Side-chain replacements in an antibody Fv modelled against arsenate reductase ArsC

The target is arsenate reductase ArsC from Hyphomicrobiales: MSDQIYNVLFLCTGNSARSILAEAILNRLGAGRFKGYSAGSHPKGVVHPFALELLKNLNYDTSFARSKSWEEFAVPGAPEMDFVFTVCDDAAN

The starting Fv, with each chain numbered sequentially, is: VH: EVQLQQSGPVLVKPGASVKISCKASGYIFIFFSMHWVRQSNGKSLEWIGRINPADGDTSYKHNFKDKASLTVDKSSSTAYMELHSLTSEDSAVYYCARTPLDYWGQGTTLTVSS VL: QAVVTQESALTTSPGETVTLTCRSSTGAPADLYSANWVQEKPDHLFTGLIAGTDIQFPGVPARFSGSLIGDKAALTITGAQTEDEAIYFCALRYKYAWVFGGGTKLTVL

In silico complex, binder last:
Amino acid sequence: MSDQIYNVLFLCTGNSARSILAEAILNRLGAGRFKGYSAGSHPKGVVHPFALELLKNLNYDTSFARSKSWEEFAVPGAPEMDFVFTVCDDAAN
Amino acid sequence: EVQLQQSGPVLVKPGASVKISCKASGYIFIFFSMHWVRQSNGKSLEWIGRINPADGDTSYKHNFKDKASLTVDKSSSTAYMELHSLTSEDSAVYYCARTPLDYWGQGTTLTVSS
Amino acid sequence: QAVVTQESALTTSPGETVTLTCRSSTGAPADLYSANWVQEKPDHLFTGLIAGTDIQFPGVPARFSGSLIGDKAALTITGAQTEDEAIYFCALRYKYAWVFGGGTKLTVL
Repeated sequence: MSDQIYNVLFLCTGNSARSILAEAILNRLGAGRFKGYSAGSHPKGVVHPFALELLKNLNYDTSFARSKSWEEFAVPGAPEMDFVFTVCDDAAN
Repeated sequence: EVQLQQSGPVLVKPGASVKISCKASGYIFIFFSMHWVRQSNGKSLEWIGRINPADGDTSYKHNFKDKASLTVDKSSSTAYMELHSLTSEDSAVYYCARTPLDYWGQGTTLTVSS
Repeated sequence: QAVVTQESALTTSPGETVTLTCRSSTGAPADLYSANWVQEKPDHLFTGLIAGTDIQFPGVPARFSGSLIGDKAALTITGAQTEDEAIYFCALRYKYAWVFGGGTKLTVL
């Protein structure tokens, strides 16, 4: 009955900074209502050191932070999305 | 712009089957489940089921499990609902809607008449 | 199985604030956290307005807002307009399923 969580995907080109930060912030501020995810259209493969440092300074556990392709959300068992936000122009394609 | 374009109205006899299509555009099809809803007598809405286009996973309202079959074609971004063993009680307007019900198709009127 | 109850009809005037309500038969407050509001205009034109009680979908006019008021989910139209004359459905989400209310016919005179 109370298990309704909205899945939110943040898309960016590299999935190395803005979308990683958005994922982290939503999962903290939206806990209980939202579950955040992030992905890239052309992932860098690494998370930008500045993004990791900022998260650590704000007392986030950074173990979740991974630069990854949106294709990971197209496989069996992937969460269904309720919202998708583009945080870079390139990912809007 | 997100659009869900449904197939046109259908008139069939009792006992027939019909397949209604819902073509999606303007968003990444496989990220969002597609829901199907019917509106009877221009009034009440009833959820039929949903399908996850990424893997074809389906869920149905219990009274539709033997009535409806949901499928997708990922290459054409199209969801389908097949309705079986139709009776006059199945006459309604049928809608596809993307989770979480933000965008809806224009509806497909199904008339089952002897 | 939950029953979702809405007012059958409400009347308002242009410029007025009107609130539509939605109640779950289970009485569980958590049922209302999933409340969606959907607008039906003539010729079967359905549009989502609100998800998750108070989340406005992109592109929805700012005059539409959602909230919890006591044991009800609420859709408030602040400064109603004549084009807001429509039927408004509340929908509650249970895992993958939706349960709809009977709809409220809003007349704007």

All structures and effects on binding are computed predictions, not measurements.

The first mutant combines VH D55R with VL F57I, and its modelled interaction is weaker than that of the starting design, which remains the reference. In the reference, VH D55 in CDR-H2 rests against target P76, and VL F57 in CDR-L2 meets the strand residue F83 of the target. The mutant cannot be placed reliably, so its contacts are unknown. Loss of the aromatic pairing is one plausible cause.

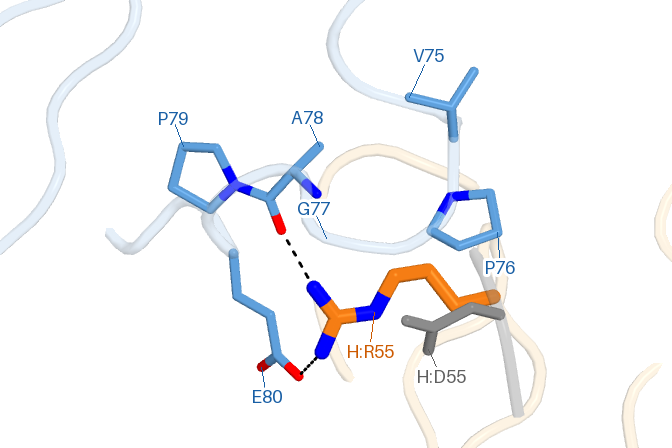
VH D55R beside target V75 to E80, with the old side chain in gray, the new one in orange and target residues in blue. Each close-up shows one of several predicted models, with close polar atoms joined by dashes; the text goes by what most predictions agree on, which may be fewer bonds.

With VL Y94H and VL W98F, both in CDR-L3, the Fv is more likely to bind, by the model, and this mutant becomes the reference. Neither original residue holds a steady contact. VL H94 only grazes target Q4, and VL F98 has no consistent partner. Elsewhere, VH P100 gains packing against target F83, while VL N36 loses its hydrogen bond to target Y6. These contacts do not readily explain the gain.

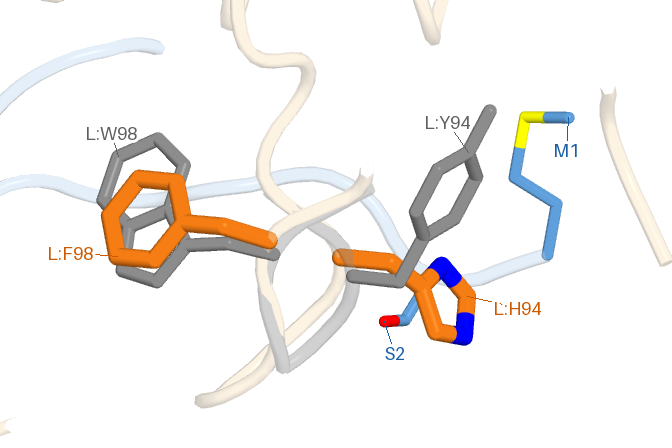
VL Y94H and VL W98F with target M1 and S2.

Introducing VL G52Q and VL F57Q into CDR-L2 makes the modelled interaction much weaker. The reference has a hydrogen bond from the backbone of VL G52 to target R33 and ring packing between VL F57 and target F83, whereas the mutant yields no dependable complex. Glutamine may crowd the glycine site, and it is a polar substitute for a phenyl ring. Both mutants lacking VL F57 fail to settle on the target, which suggests that the ring matters.

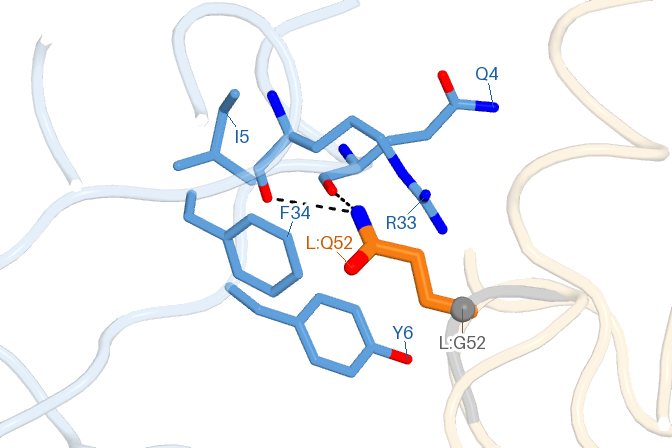
VL G52Q with target Q4, I5, Y6, R33 and F34.

The mutant carrying VL S34R and VL D54A is less likely to bind, by the model. In CDR-L1, arginine packs against target Q4 and Y6, where serine only brushed Y6. In CDR-L2, alanine gives up the salt bridge between VL D54 and target R33. The added packing may not repay the lost charge pair, especially as both replacements make the Fv more positive near a target arginine.

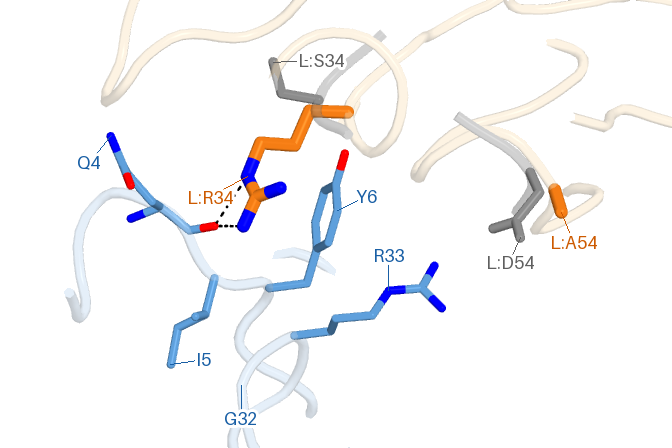
VL S34R and VL D54A with target Q4 to Y6, G32 and R33.

VL I55L together with VL Y96S weakens the modelled interaction. VL I55 lies against target F34 and F83, two aromatic strand residues, while leucine contacts R33 and F34 and leaves F83. Serine at VL 96 loses the tyrosine's contact with target E80. Either loss could be responsible, and the leucine illustrates how a differently branched side chain of equal size can pack differently.

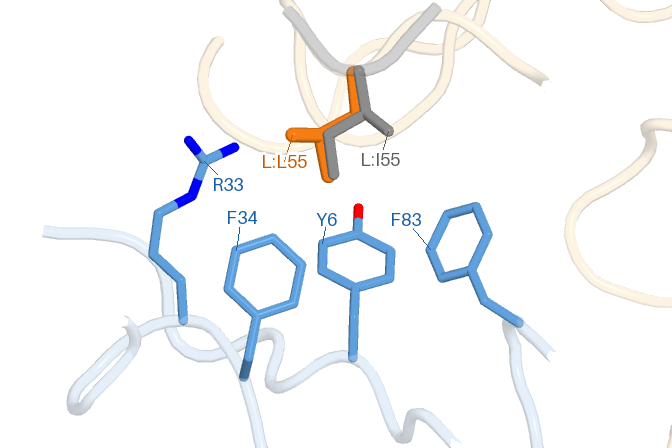
VL I55L among target Y6, R33, F34 and F83.

When VH P100S is paired with VL S34F, the modelled interaction gets weaker. In CDR-H3, proline's packing against target D82 and F83 gives way to a hydrogen bond from serine to the D82 backbone. VL F34 spreads over target Q4, I5 and Y6, and VL R93 trades its packing on Q4 for a backbone hydrogen bond. VL Y33 and A51 also reach target R33 and F83, respectively. The bulky ring may shift the fit, and the added contacts bring no net benefit.

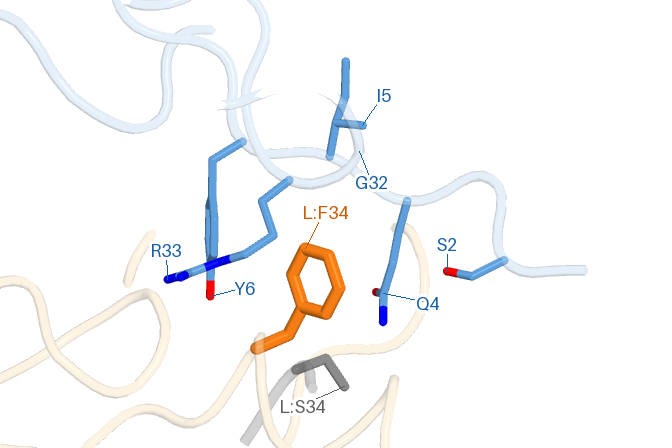
VL S34F with target S2, Q4 to Y6, G32 and R33.

VH F32Y with VL Y96D leaves the Fv far less likely to bind, by the model. In the reference, VH F32 of CDR-H1 sits against target M81, D82 and V84, and VL Y96 against target E80. No reliable arrangement emerges for the mutant. The added hydroxyl may suit the partly nonpolar site poorly, and aspartate could be repelled by target E80.

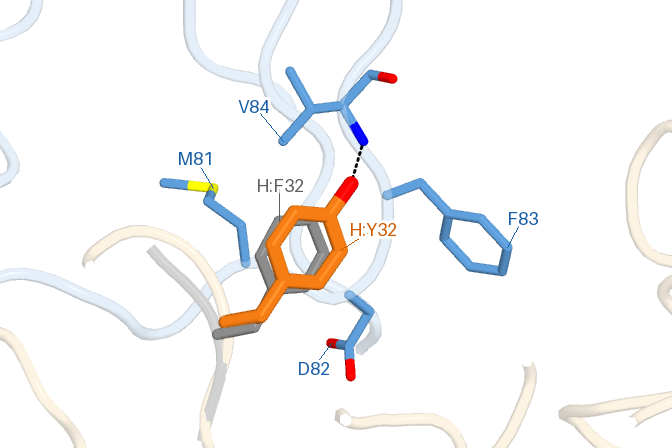
VH F32Y beside target M81 to V84.

The combination of VH F32H and VH P100K gives a much weaker modelled interaction. The original residues together cover target M81 to V84 with nonpolar rings, and the mutant's position is too uncertain to assign contacts. A more polar ring and a long charged chain probably fit this stretch badly, even though lysine might seem a natural partner for target D82.

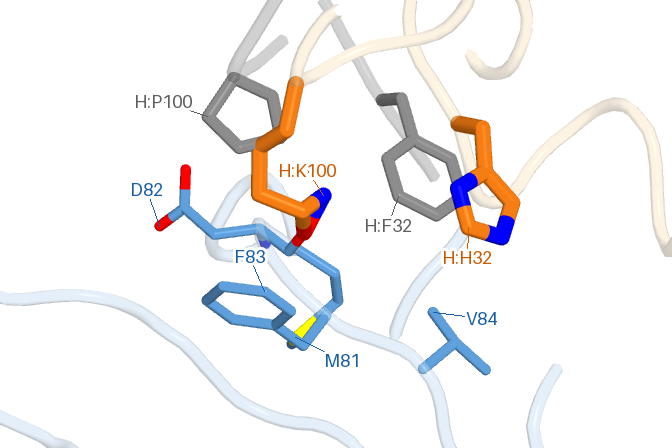
VH P100K and VH F32H with target M81 to V84.

A mutant with VH I30R and VL G52R shows a weaker modelled interaction. VH R30 keeps the contact with target A74 and adds a salt bridge to E71. VL R52 forms hydrogen bonds with target Q4, Y6 and G32 and packs against Y6 and R33, but brings its positive charge close to R33. Meanwhile, VH P100 and VL I55 lose target F83, and VH F32 exchanges target M81 for F83. Repulsion and disturbed packing may outweigh the new polar bonds.

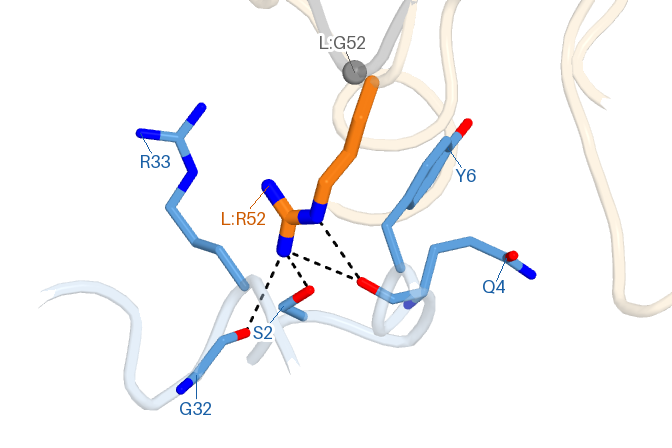
VL G52R with target S2, Q4, Y6, G32 and R33.

VH I30A and VH D55S together strengthen the modelled interaction, and both are carried into the reference. Alanine still contacts the target helix at A74, and serine still rests on target P76, although the aspartate's hydrogen bond to the target G77 backbone is gone. VH A54 gains target V75, and VH T99 loses its hydrogen bond to target D82. Smaller side chains may let these loops settle more comfortably, but the two contributions cannot be separated.

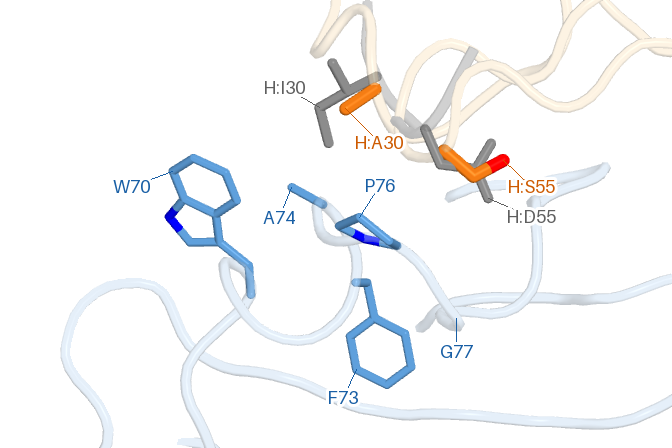
VH I30A and VH D55S with target W70, F73, A74, P76 and G77.

Adding VH S33G and VL S34N makes the Fv more likely to bind, by the model, and the mutant becomes the new reference. Glycine forfeits the hydrogen bond from VH S33 to target E80, while neighbouring VH F32 regains contact with target D82. Where VL S34 only skimmed target S2 and Y6, asparagine packs against Q4 and hydrogen-bonds to Y6. A short amide appears to have suitable reach for this site, though the glycine may also contribute.

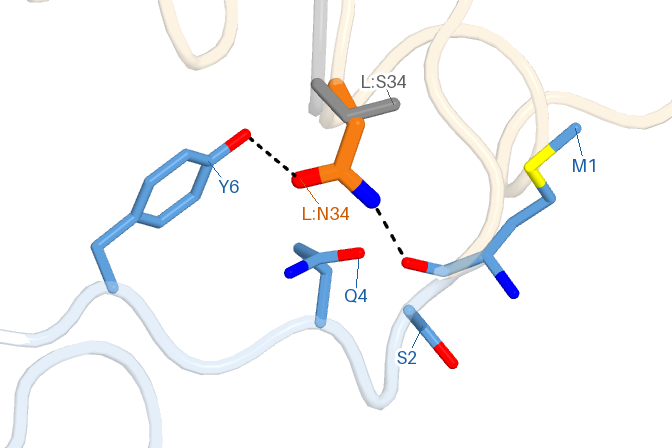
VL S34N with target M1, S2, Q4 and Y6.

The modelled interaction gets weaker with VH F32Y and VL N34Q. Tyrosine keeps target V84 but loses M81 and D82, with VH T99 now touching D82. Glutamine, one methylene longer than asparagine, keeps target Q4 but loses the hydrogen bond to Y6. Both replacements are conservative, yet each sheds contacts, suggesting that these sites are sensitive to exact shape.

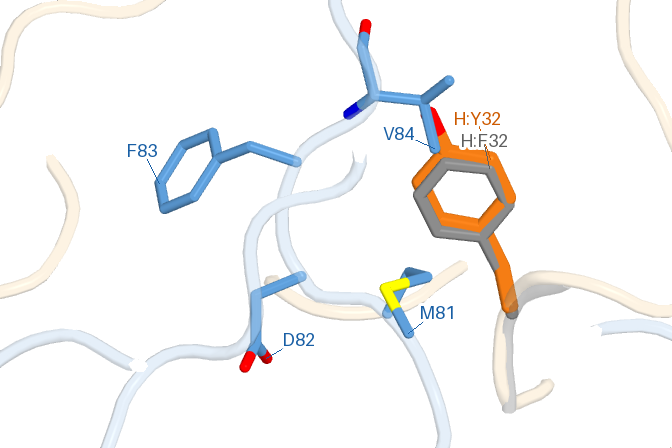
VH F32Y with target M81, D82, F83 and V84.

By the model, the mutant bearing VH F31I and VL I55Q is less likely to bind. VH F31 reaches target L9 on a strand and W70 and F73 on a helix. Isoleucine keeps F73 and the main-chain hydrogen bond with target M81, but packs against A74 and M81 in place of L9 and W70. VL Q55 retains only target F34, losing R33 and F83, and VH F32 slips off target D82. Poorer coverage of the two hydrophobic patches is a likely explanation.

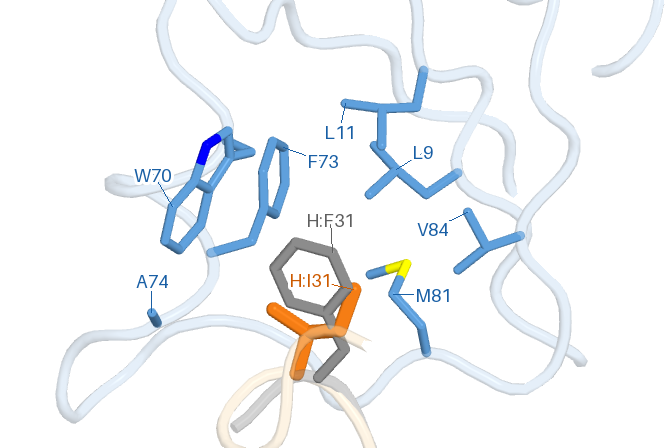
VH F31I among target L9, L11, W70, F73, A74, M81 and V84.

VH P100T with VL K95L leaves the modelled interaction essentially unchanged, and the reference is kept. Threonine contacts target D82 as proline does. The hydrogen bond from VL 95 to target Q4 uses the Fv backbone and survives the change of side chain. VH F32 loses target M81 and D82, VL I55 loses target R33, and VL A51 gains target F83, so some rearrangement seems to be tolerated.

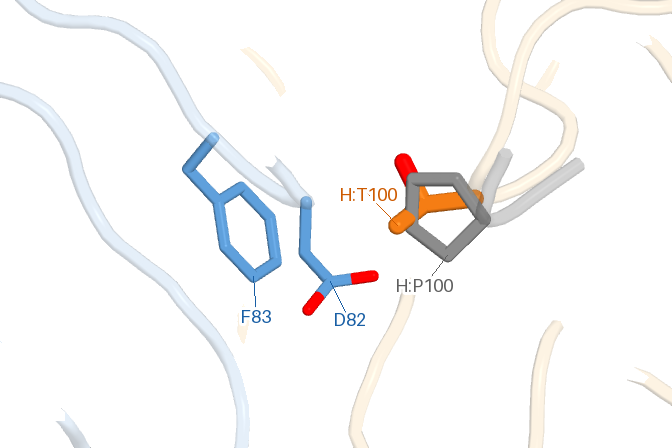
VH P100T beside target D82 and F83.

The mutant with VL Y33M and VL K95L is about as likely to bind as the reference, by the model, and is not carried forward. VL Y33 lies against target S2, whereas methionine makes only glancing contact with target S2 and R33. Leucine again preserves the backbone bond to target Q4. Neither original side chain seems to contribute much.

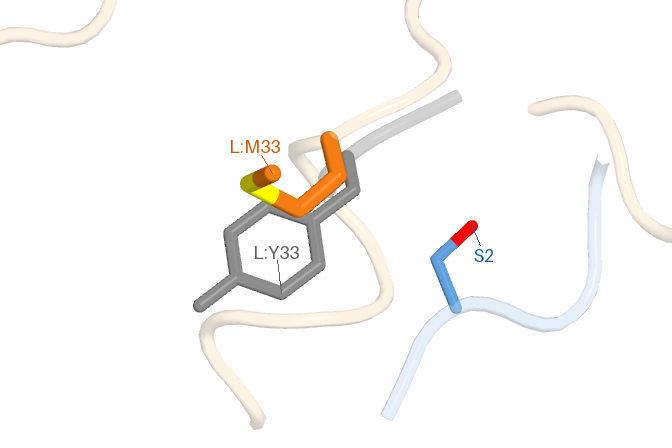
VL Y33M near target S2.

Combining VL Y33Q with VL R93T weakens the modelled interaction. Glutamine leaves target S2 and scarcely reaches M1. Threonine loses the arginine's salt bridge to target D82 and most of its contact with Q4, and the bond from VL K95 to Q4 also disappears. New contacts from VH N52 to target E80 and from VL I55 to target Y6 do not compensate. Since VL 33 appears to tolerate methionine, the lost arginine is the likelier cause.

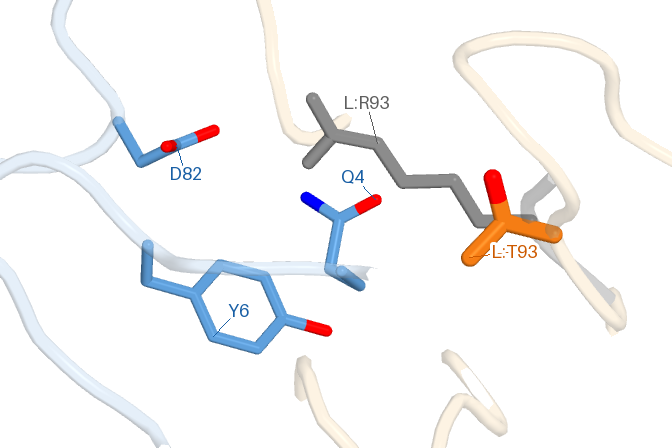
VL R93T with target Q4, Y6 and D82.

The best design overall carries VH I30A, S33G and D55S with VL S34N, Y94H and W98F. Its modelled interaction is much stronger than that of the starting Fv, and its interface is predicted with confidence.

Its sequence is: VH: EVQLQQSGPVLVKPGASVKISCKASGYIFAFFGMHWVRQSNGKSLEWIGRINPASGDTSYKHNFKDKASLTVDKSSSTAYMELHSLTSEDSAVYYCARTPLDYWGQGTTLTVSS VL: QAVVTQESALTTSPGETVTLTCRSSTGAPADLYNANWVQEKPDHLFTGLIAGTDIQFPGVPARFSGSLIGDKAALTITGAQTEDEAIYFCALRHKYAFVFGGGTKLTVL

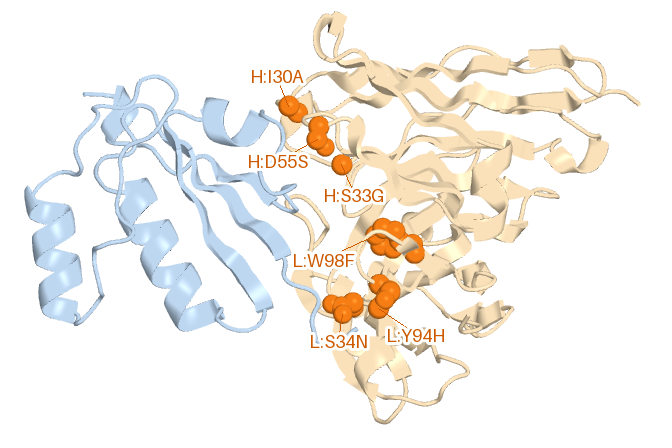
The final complex, with the target in pale blue, the Fv in pale orange and side chains that differ from the start as orange spheres.

The predictions favor a binder that covers the target's hydrophobic strand and helix residues with closely fitting nonpolar side chains, although every mutant is double and single-position preferences are therefore inferred. Phenylalanine suits VH 31, against target L9, W70 and F73, and VH 32, against target M81, D82 and V84. Isoleucine at VL 55 and phenylalanine at VL 57 cover the patch formed by target F34 and F83. Around this core, the favored design keeps salt bridges from VL D54 to target R33, from VL R93 to target D82 and from the untested VH R50 to target E80.

The predictions also favor asparagine at VL 34, facing target Q4 and Y6, and small residues at VH 30, 33 and 55. VL H94 and F98 are favored as a pair for unclear reasons, while VL 33, VL 95 and VH 100 allow some variation. The replacements to avoid are those that put long or bulky side chains at VL 34 or VL 52, add polarity to the hydrophobic contacts, remove a salt bridge, or bring a like charge near target R33 or E80.